# An antibody Fv against a Nocardia SPOR domain-containing protein

The starting design was an antibody Fv set against a SPOR domain-containing protein from Nocardia, covering a helix and several nearby loops.

Target sequence: MIKGVLIAESLVAGAKIEAIPLTLTGVYRVAVTDAADYQPPVWTIMYFDADDANADTLAERFADQLDAPGWYVDMHNDTTVYVVFPGKVFRYAIGDPAGRAEAVAYATGVAGVPDTQLWGEGNTPDPALT

Starting design: VH: QVQLQESGPGLVKPSETLSLTCTVSGFSISGNYWHWVRQAPGKGLEWLGVIDTSGVIEYNTPFTSRLTISVDTSKNQFSLKLSSVTAADTAVYYCARQKFGYFDHWGQGTLVTVSS VL: EIVLTQSPDFQSVTPKEKVTITCRASQSVRKRLHWYQQKPDQSPKLLIKHAAYLESGIPSRFSGSGSGTDFTLTINSLEAEDAATYYCQQTHGVRSTFGQGTKLEIK

Backbone model:
Amino acid sequence: MIKGVLIAESLVAGAKIEAIPLTLTGVYRVAVTDAADYQPPVWTIMYFDADDANADTLAERFADQLDAPGWYVDMHNDTTVYVVFPGKVFRYAIGDPAGRAEAVAYATGVAGVPDTQLWGEGNTPDPALT
Amino acid sequence: QVQLQESGPGLVKPSETLSLTCTVSGFSISGNYWHWVRQAPGKGLEWLGVIDTSGVIEYNTPFTSRLTISVDTSKNQFSLKLSSVTAADTAVYYCARQKFGYFDHWGQGTLVTVSS
Amino acid sequence: EIVLTQSPDFQSVTPKEKVTITCRASQSVRKRLHWYQQKPDQSPKLLIKHAAYLESGIPSRFSGSGSGTDFTLTINSLEAEDAATYYCQQTHGVRSTFGQGTKLEIK
């Protein structure tokens, strides 16, 4: 079972993710206090479940549809973390500090993700989301 | 409050090694990408290479045989060595930080002249 | 290697006119394209980040647009202080490249 987080505002206009079943487990509309000047101040945060069999295909679809700068999708199963940026997918084992460090350096250096918006260690959702 | 300062000899003899250090203040060197860029007199900006503390090192293709970039986390510095220099290596050398997807801080630049 | 080609290399322009400078990337850089202004004997100054986002303190007469391979810097109502060389830069990954530069002169 893949569990992931998608911010609707992170997708390019005209983005389409079709024929891959996603089960929404929560939808939250939040005013974010740490948005960069290139990010909107209000986000629609969607938590989803997906079949493990679709993990690689889903990651590629997100990589094709994510807008820049400042966005990513994180998702995980029991063994693997997927962090998806525009045009780039990172995969590393849960609890791998080297894999996480490489993805975080890319997130902040290339993708433009602010430090306060990084995904949780061990793929735990960021507790600052409200 | 992040500041970058290039330091090193302003004059280097041909065939010797050009060596520069960028001192980072106001922020830890860990967790960011650190770049060297140069500009020869009257010419454009030329990217030289990048380093971070996680093991990323990349050099611009023409420089791969002559260029070494290194980082010293204990001194909060990163360095450039360019071997076998010629007059063509005379330039202003800049260090820069990449964060938020762009180069958000630059050093002042230091002129290095290669002359016999 | 991602090559950035600017056009024109040089342009002489009249104050108050609209100026357009283009940058074409040899492959998609999505929106990871930035614009700098450089005056003689000065460090490059960031104008626009991520194709279209104006840096703090830069006048609103500067704007940028584009995504993928084709990018434009626009100066609406040029001022004399805008005489400078302009560079585009890509940061699509950790390897970066710069365009060759566009020199603007007034008159």
């Amino acid at each position: 079972m893949i569990k992931g987080v998608l911010i609707a505002e992170s997708l390019v206009a005209g983005a389409k993710i079709e024929a891959i079943p996603l089960t929404l487990t929560g939808v939250y509309r939040v005013a974010v206090t740490d948005a960069a000047d290139y990010q909107p101040p209000v986000w629609t945060i969607m938590y989803f479940d997906a079949d493990d069999a679709n993990a690689d295909t889903l990651a590629e679809r997100f990589a094709d549809q994510l807008d820049a700068p400042g966005w990513y999708v994180d998702m995980h199963n029991d063994t693997t973390v997927y962090v998806v940026f525009p045009g780039k997918v990172f995969r590393y084992a849960i609890g791998d500090p080297a894999g996480r460090a490489e993805a975080v350096a890319y997130a902040t250096g290339v993708a433009g993700v602010p430090d306060t918006q990084l995904w949780g260690e061990g793929n735990t959702p960021d507790p600052a989301l409200t | 409050q992040v500041q970058l300062q290039e330091s090193g000899p302003g004059l280097v003899k041909p065939s010797e090694t050009l060596s520069l250090t960028c001192t980072v203040s106001g922020f830890s060197i860990s967790g960011n990408y650190w770049h060297w860029v140069r500009q020869a007199p009257g010419k454009g900006l030329e990217w030289l290479g990048v380093i971070d503390t996680s093991g990323v090192i990349e050099y611009n293709t023409p420089f791969t045989s002559r260029l070494t970039i290194s980082v010293d986390t204990s001194k909060n510095q990163f360095s450039l060595k360019l071997s076998s220099v010629t007059a063509a290596d005379t330039a202003v050398y800049y260090c820069a930080r990449q964060k938020f997807g762009y180069f958000d801080h630059w050093g002042q630049g230091t002129l290095v002249t290669v002359s016999s | 290697e991602i090559v950035l080609t600017q056009s024109p290399d040089f342009q002489s322009v009249t104050p108050k006119e609209k100026v357009t400078i283009t940058c074409r990337a040899s492959q998609s850089v999505r929106k990871r394209l930035h614009w700098y202004q450089q005056k003689p004997d000065q460090s490059p100054k960031l104008l626009i980040k991520h194709a279209a986002y104006l840096e703090s303190g830069i006048p609103s007469r500067f704007s940028g647009s584009g995504s993928g391979t084709d990018f434009t810097l626009t100066i609406n109502s040029l001022e004399a202080e805008d005489a400078a060389t302009y560079y585009c830069q890509q940061t699509h990954g950790v390897r970066s490249t710069f365009g060759q530069g566009t020199k603007l002169e007034i008159k």

Binder residues are marked VH or VL, and all others belong to the target. Numbering is sequential along each chain and follows no antibody scheme.

VH sat on the helix and the loop after it. VH Y33 lay against A105, Y106 and G109, while CDR-H3 hydrogen-bonded to the backbone of T108 and G109, and VH K99 formed a salt bridge with D115. VL mostly covered other loops: VL K31 paired with D67, VL K49 paired with D37, and VL H50 and VL Y53 rested on Y38.

All structures, and each change's effect on binding, were computed rather than measured. Each variant was built on the running best and compared with it.

## 1. VL V94→Y

VL V94→Y, in CDR-L3, was disfavored by the calculation and was dropped. Valine had only grazed V110. The tyrosine variant could not be placed reliably on the target, so its contacts offered no explanation.

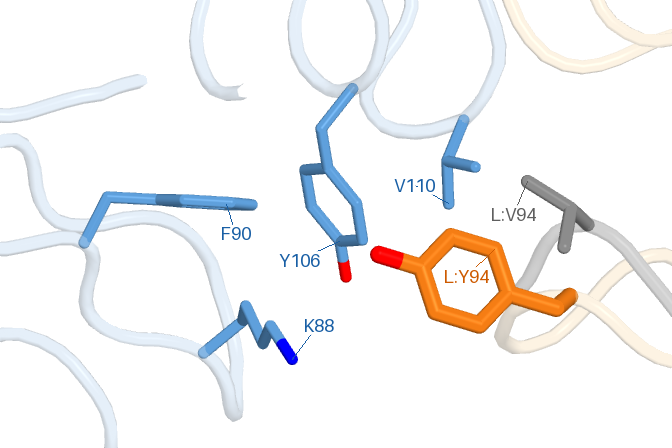
VL V94→Y near K88, F90, Y106 and V110, with the old side chain gray, the new one orange and target residues blue. Throughout, dashed lines are the polar contacts of just the one model drawn; the text counts only contacts that most of the models share.

## 2. VH Q98→S

VH Q98→S, in CDR-H3, ranked lower than the starting design. Glutamine had rested against G109 and hydrogen-bonded to its backbone. Serine may be too short to fill that space, although no dependable pose was available to confirm this.

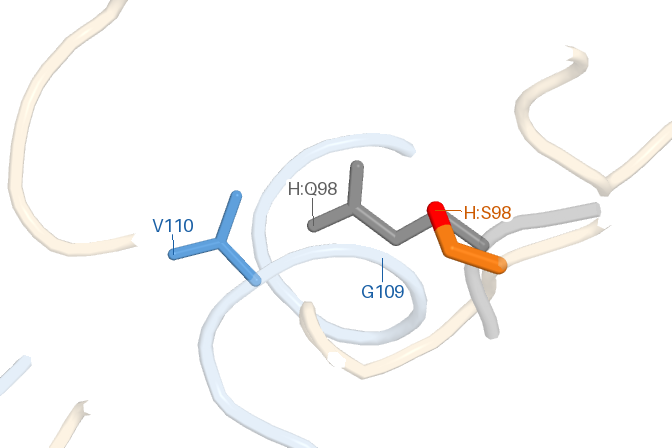
VH Q98→S beside G109 and V110, with the variant overlaid on the earlier design's pose.

## 3. VH G101→S

VH G101→S, also in CDR-H3, was predicted to diminish binding and was set aside. Glycine had made a backbone-to-backbone hydrogen bond with G109. The variant's placement was uncertain, but such a close approach may leave little room for a side chain, or require a backbone shape that glycine adopts most easily.

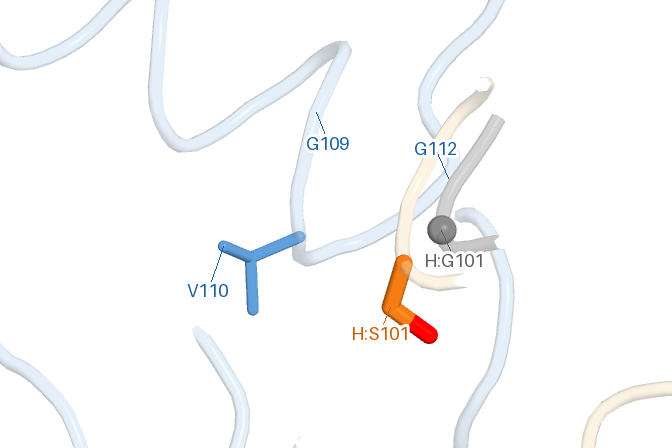
VH G101→S superimposed on the earlier design's pose, with G109, V110 and G112.

## 4. VL R32→I and VL T91→S

With VL R32→I in CDR-L1 and VL T91→S in CDR-L3, predicted binding was reduced, leaving the starting design as the running best. Arginine had leaned on V110, which threonine only brushed. Shortening both side chains might have loosened the fit there, but the pair gave no trustworthy pose, and neither mutation could be blamed individually.

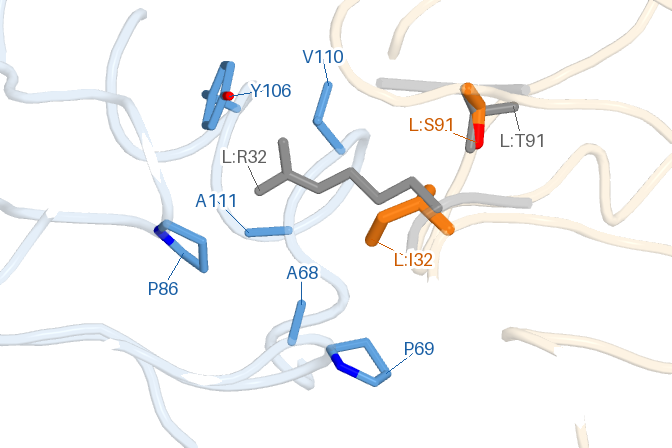
VL R32→I and VL T91→S among A68, P69, P86, Y106, V110 and A111.

## 5. VH F100→G

VH F100→G, in CDR-H3, was predicted to boost binding and became part of the running best. Phenylalanine had packed against Y38 and P114. Glycine gave up that packing but kept the backbone hydrogen bond with T108.

The contacts alone did not explain the gain. Possibly the ring had crowded the interface, or glycine let the loop settle with less strain.

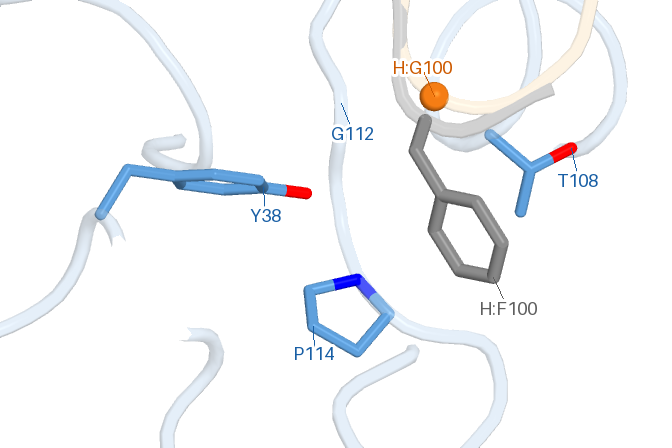
VH F100→G with Y38, T108, G112 and P114.

## 6. VH D52→W

Predicted binding was essentially unchanged by VH D52→W, in CDR-H2, and the mutation was not kept. Aspartate had scarcely reached A105, whereas tryptophan spread over A101, E102 and A105. However, VH Y33 lost its packing on G109 and its hydrogen bond to the Y106 backbone. The gains and losses may have cancelled.

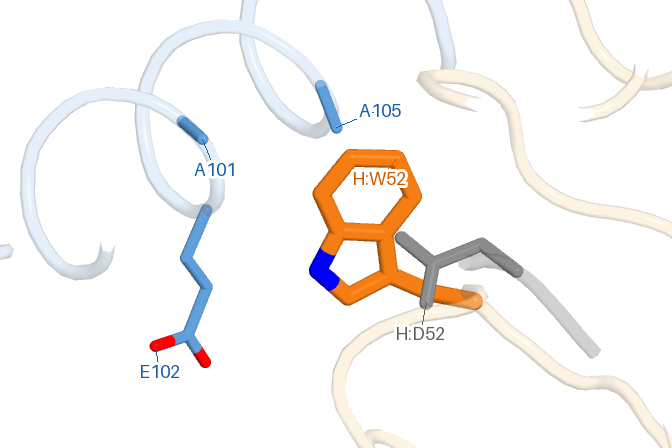
VH D52→W alongside A101, E102 and A105.

## 7. VH Q98→L

The calculation favored VH Q98→L, and this CDR-H3 mutation was carried forward. Leucine could not make glutamine's hydrogen bond to G109, but it packed against both G109 and V110. VH Y33 also lost its hydrogen bond to Y106.

Covering this nonpolar end of the helix apparently outweighed both losses. Together with the serine variant, this suggested that the position rewards reach and hydrophobic bulk.

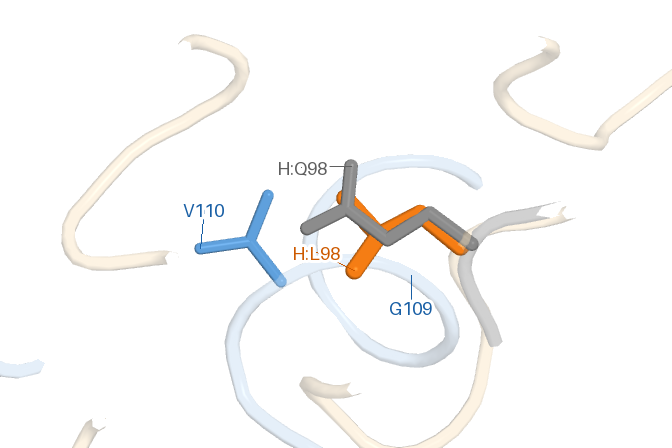
VH Q98→L next to G109 and V110.

## 8. VH G100→R and VL R32→V

Combining VH G100→R in CDR-H3 with VL R32→V in CDR-L1 gave a variant that ranked far lower, and both were discarded. The new arginine made backbone hydrogen bonds with T108 and G109, where glycine had bonded only to T108, and it lay against G112. In VL, valine packed on A68, replacing light contacts with A68, P86, Y106, V110 and A111.

VL gained contacts elsewhere with D37, D67 and Y106, but VH L98 came away from G109 and V110, and VH K99 lost its salt bridge with D115. A bulky, positive neighbor for that lysine may have displaced CDR-H3, though the two mutations' effects could not be separated.

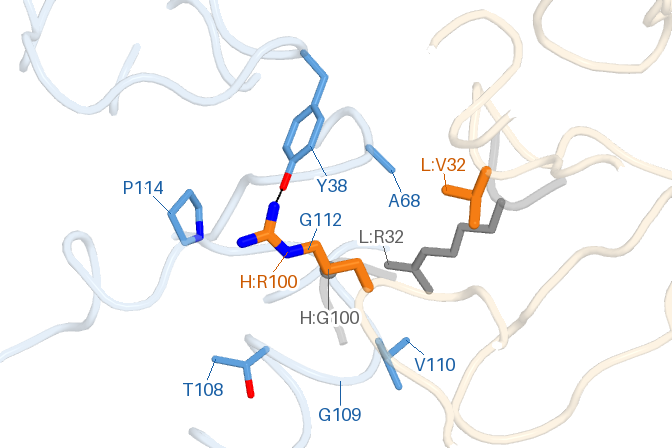
VH G100→R and VL R32→V with Y38, A68, T108, G109, V110, G112 and P114.

## 9. VH G100→D

VH G100→D reduced predicted binding, so glycine stayed. Both residues made the same backbone hydrogen bond with T108, leaving the difference unexplained by contacts. Aspartate may have paid for shedding water without finding a charged partner. More generally, glycine's advantage over both phenylalanine and aspartate suggested that this CDR-H3 position works through its backbone.

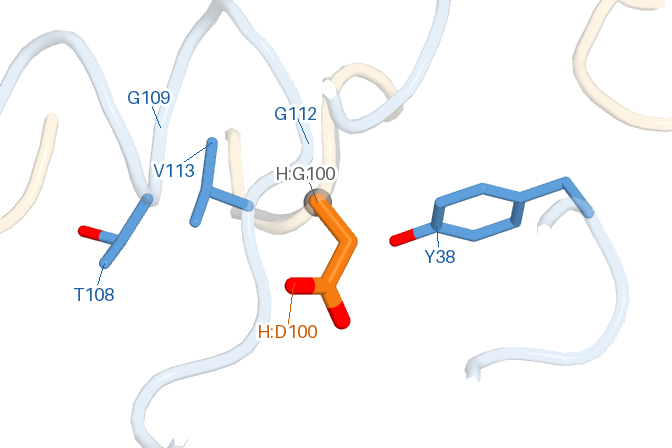
VH G100→D near Y38, T108, G109, G112 and V113.

## 10. VH Y33→W

VH Y33→W, in CDR-H1, ranked about level with the running best, which kept its tyrosine. That ring had covered A105, Y106, G109 and V110. Tryptophan retained all but G109 and added a hydrogen bond to the A105 backbone. Either aromatic side chain seemed able to cover this face of the helix.

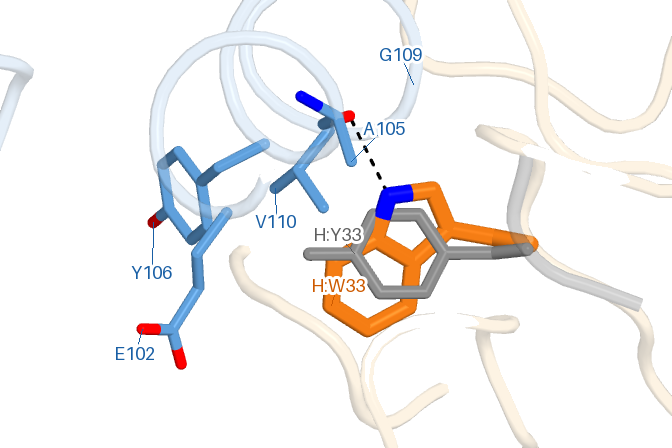
VH Y33→W with E102, A105, Y106, G109 and V110.

## 11. VL R30→H and VL V94→Y

Predicted binding improved with VL R30→H in CDR-L1 and VL V94→Y in CDR-L3, and both entered the running best. Arginine had hydrogen-bonded to the L66 backbone and rested on P86, while histidine sat against A68. Tyrosine packed on Y106 and V110, where valine had hardly reached V110. In addition, VH Y33 regained its hydrogen bond to Y106, and VL R32 settled onto A68.

An aromatic ring plausibly suits the hydrophobic patch at Y106 and V110, yet the same tyrosine was disfavored in variant 1. It may have needed the histidine or the revised CDR-H3, or the histidine may have supplied the gain.

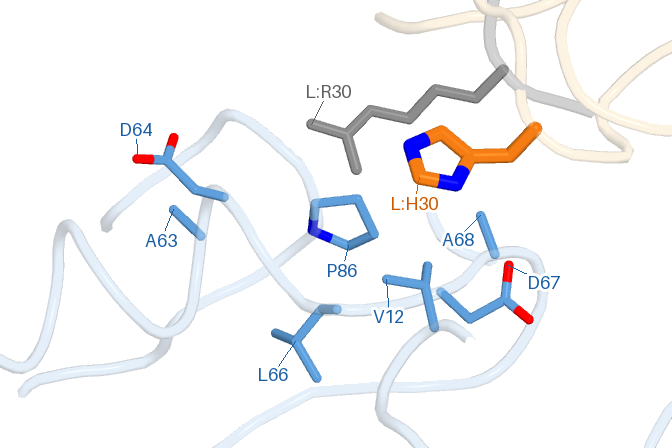
VL R30→H among V12, A63, D64, L66, D67, A68 and P86.

## 12. VL Y53→N

VL Y53→N, in CDR-L2, was roughly neutral in the calculation and was not adopted. Tyrosine had lain against D37 and Y38, which asparagine merely skimmed. The framework residue VL K49 lost its salt bridge with D37, while VL H30 gained contact with D67. Either that gain compensated, or the contacts around D37 contributed little.

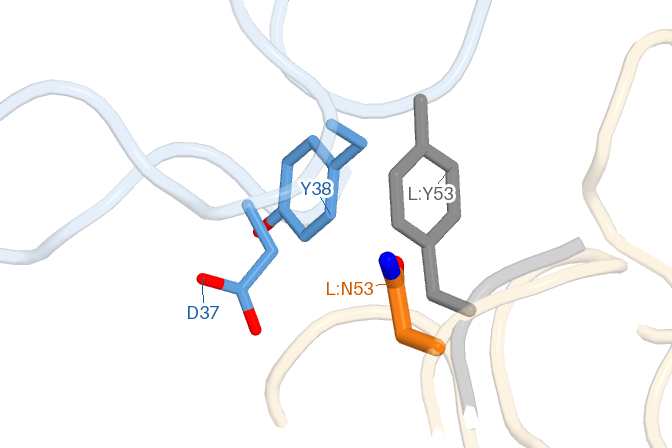
VL Y53→N beside D37 and Y38.

## 13. VL K31→R

VL K31→R, in CDR-L1, ranked higher and was retained. By this stage lysine no longer had its original salt bridge and made only glancing contact with A68 and P69. Arginine paired with D67, hydrogen-bonded to the A68 backbone and packed against P69. Since both residues are positive, the benefit probably came from arginine's longer reach and its broad guanidinium group, which can donate hydrogen bonds in several directions.

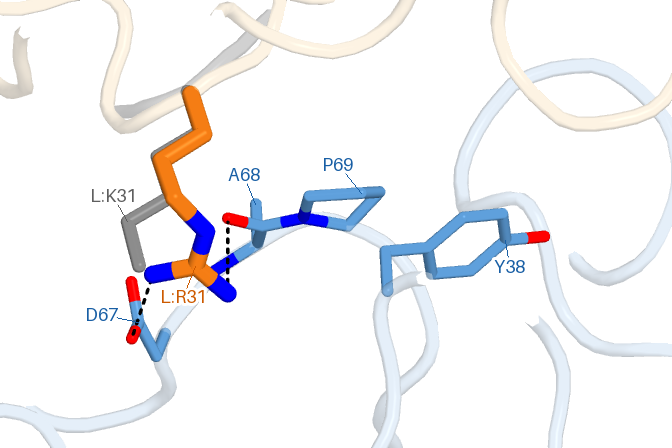
VL K31→R with Y38, D67, A68 and P69.

## 14. VL Y53→V

VL Y53→V left predicted binding about the same, and tyrosine remained. Valine kept the contact with D37 but lost the one with Y38. As with asparagine, the result suggested that this CDR-L2 position does not need a ring.

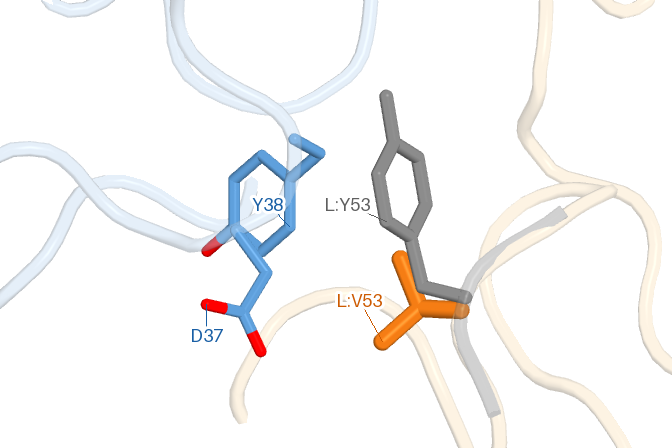
VL Y53→V next to D37 and Y38.

## The final design

Variant 13 was the best overall, with predicted binding far better than that of the starting design. It carried VH Q98→L, VH F100→G, VL R30→H, VL K31→R and VL V94→Y, and its interface was modelled with confidence.

Final design: VH: QVQLQESGPGLVKPSETLSLTCTVSGFSISGNYWHWVRQAPGKGLEWLGVIDTSGVIEYNTPFTSRLTISVDTSKNQFSLKLSSVTAADTAVYYCARLKGGYFDHWGQGTLVTVSS VL: EIVLTQSPDFQSVTPKEKVTITCRASQSVHRRLHWYQQKPDQSPKLLIKHAAYLESGIPSRFSGSGSGTDFTLTINSLEAEDAATYYCQQTHGYRSTFGQGTKLEIK

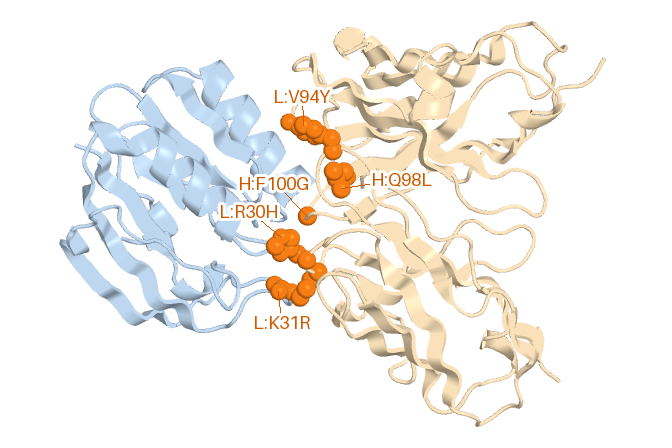
The final complex, with the target pale blue, the binder pale orange and side chains that differ from the start as orange spheres.

## What this target wants from a binder

The predictions favor hydrophobic cover for the helix from A105 to V110: tyrosine or tryptophan at VH 33, and leucine over glutamine or serine at VH 98. VL Y94 extends that cover, although it was favored only alongside VL H30 in an already modified design.

At the helix's end, they favor glycine at VH 100 and VH 101, whose backbones bond to T108 and G109. Side chains at these positions are best avoided, as every one tried belonged to a lower-ranked design. Replacing VL R32 also calls for caution, though it was only changed together with another residue.

In the modelled interface, positive side chains meet the acidic loop residues: VH K99 pairs with D115, and arginine is preferred to lysine at VL 31, opposite D67. Extra bulk at VH 52 and smaller residues at VL 53 made little predicted difference. Overall, the predictions favor added contacts only where CDR-H3 keeps its close fit against the helix.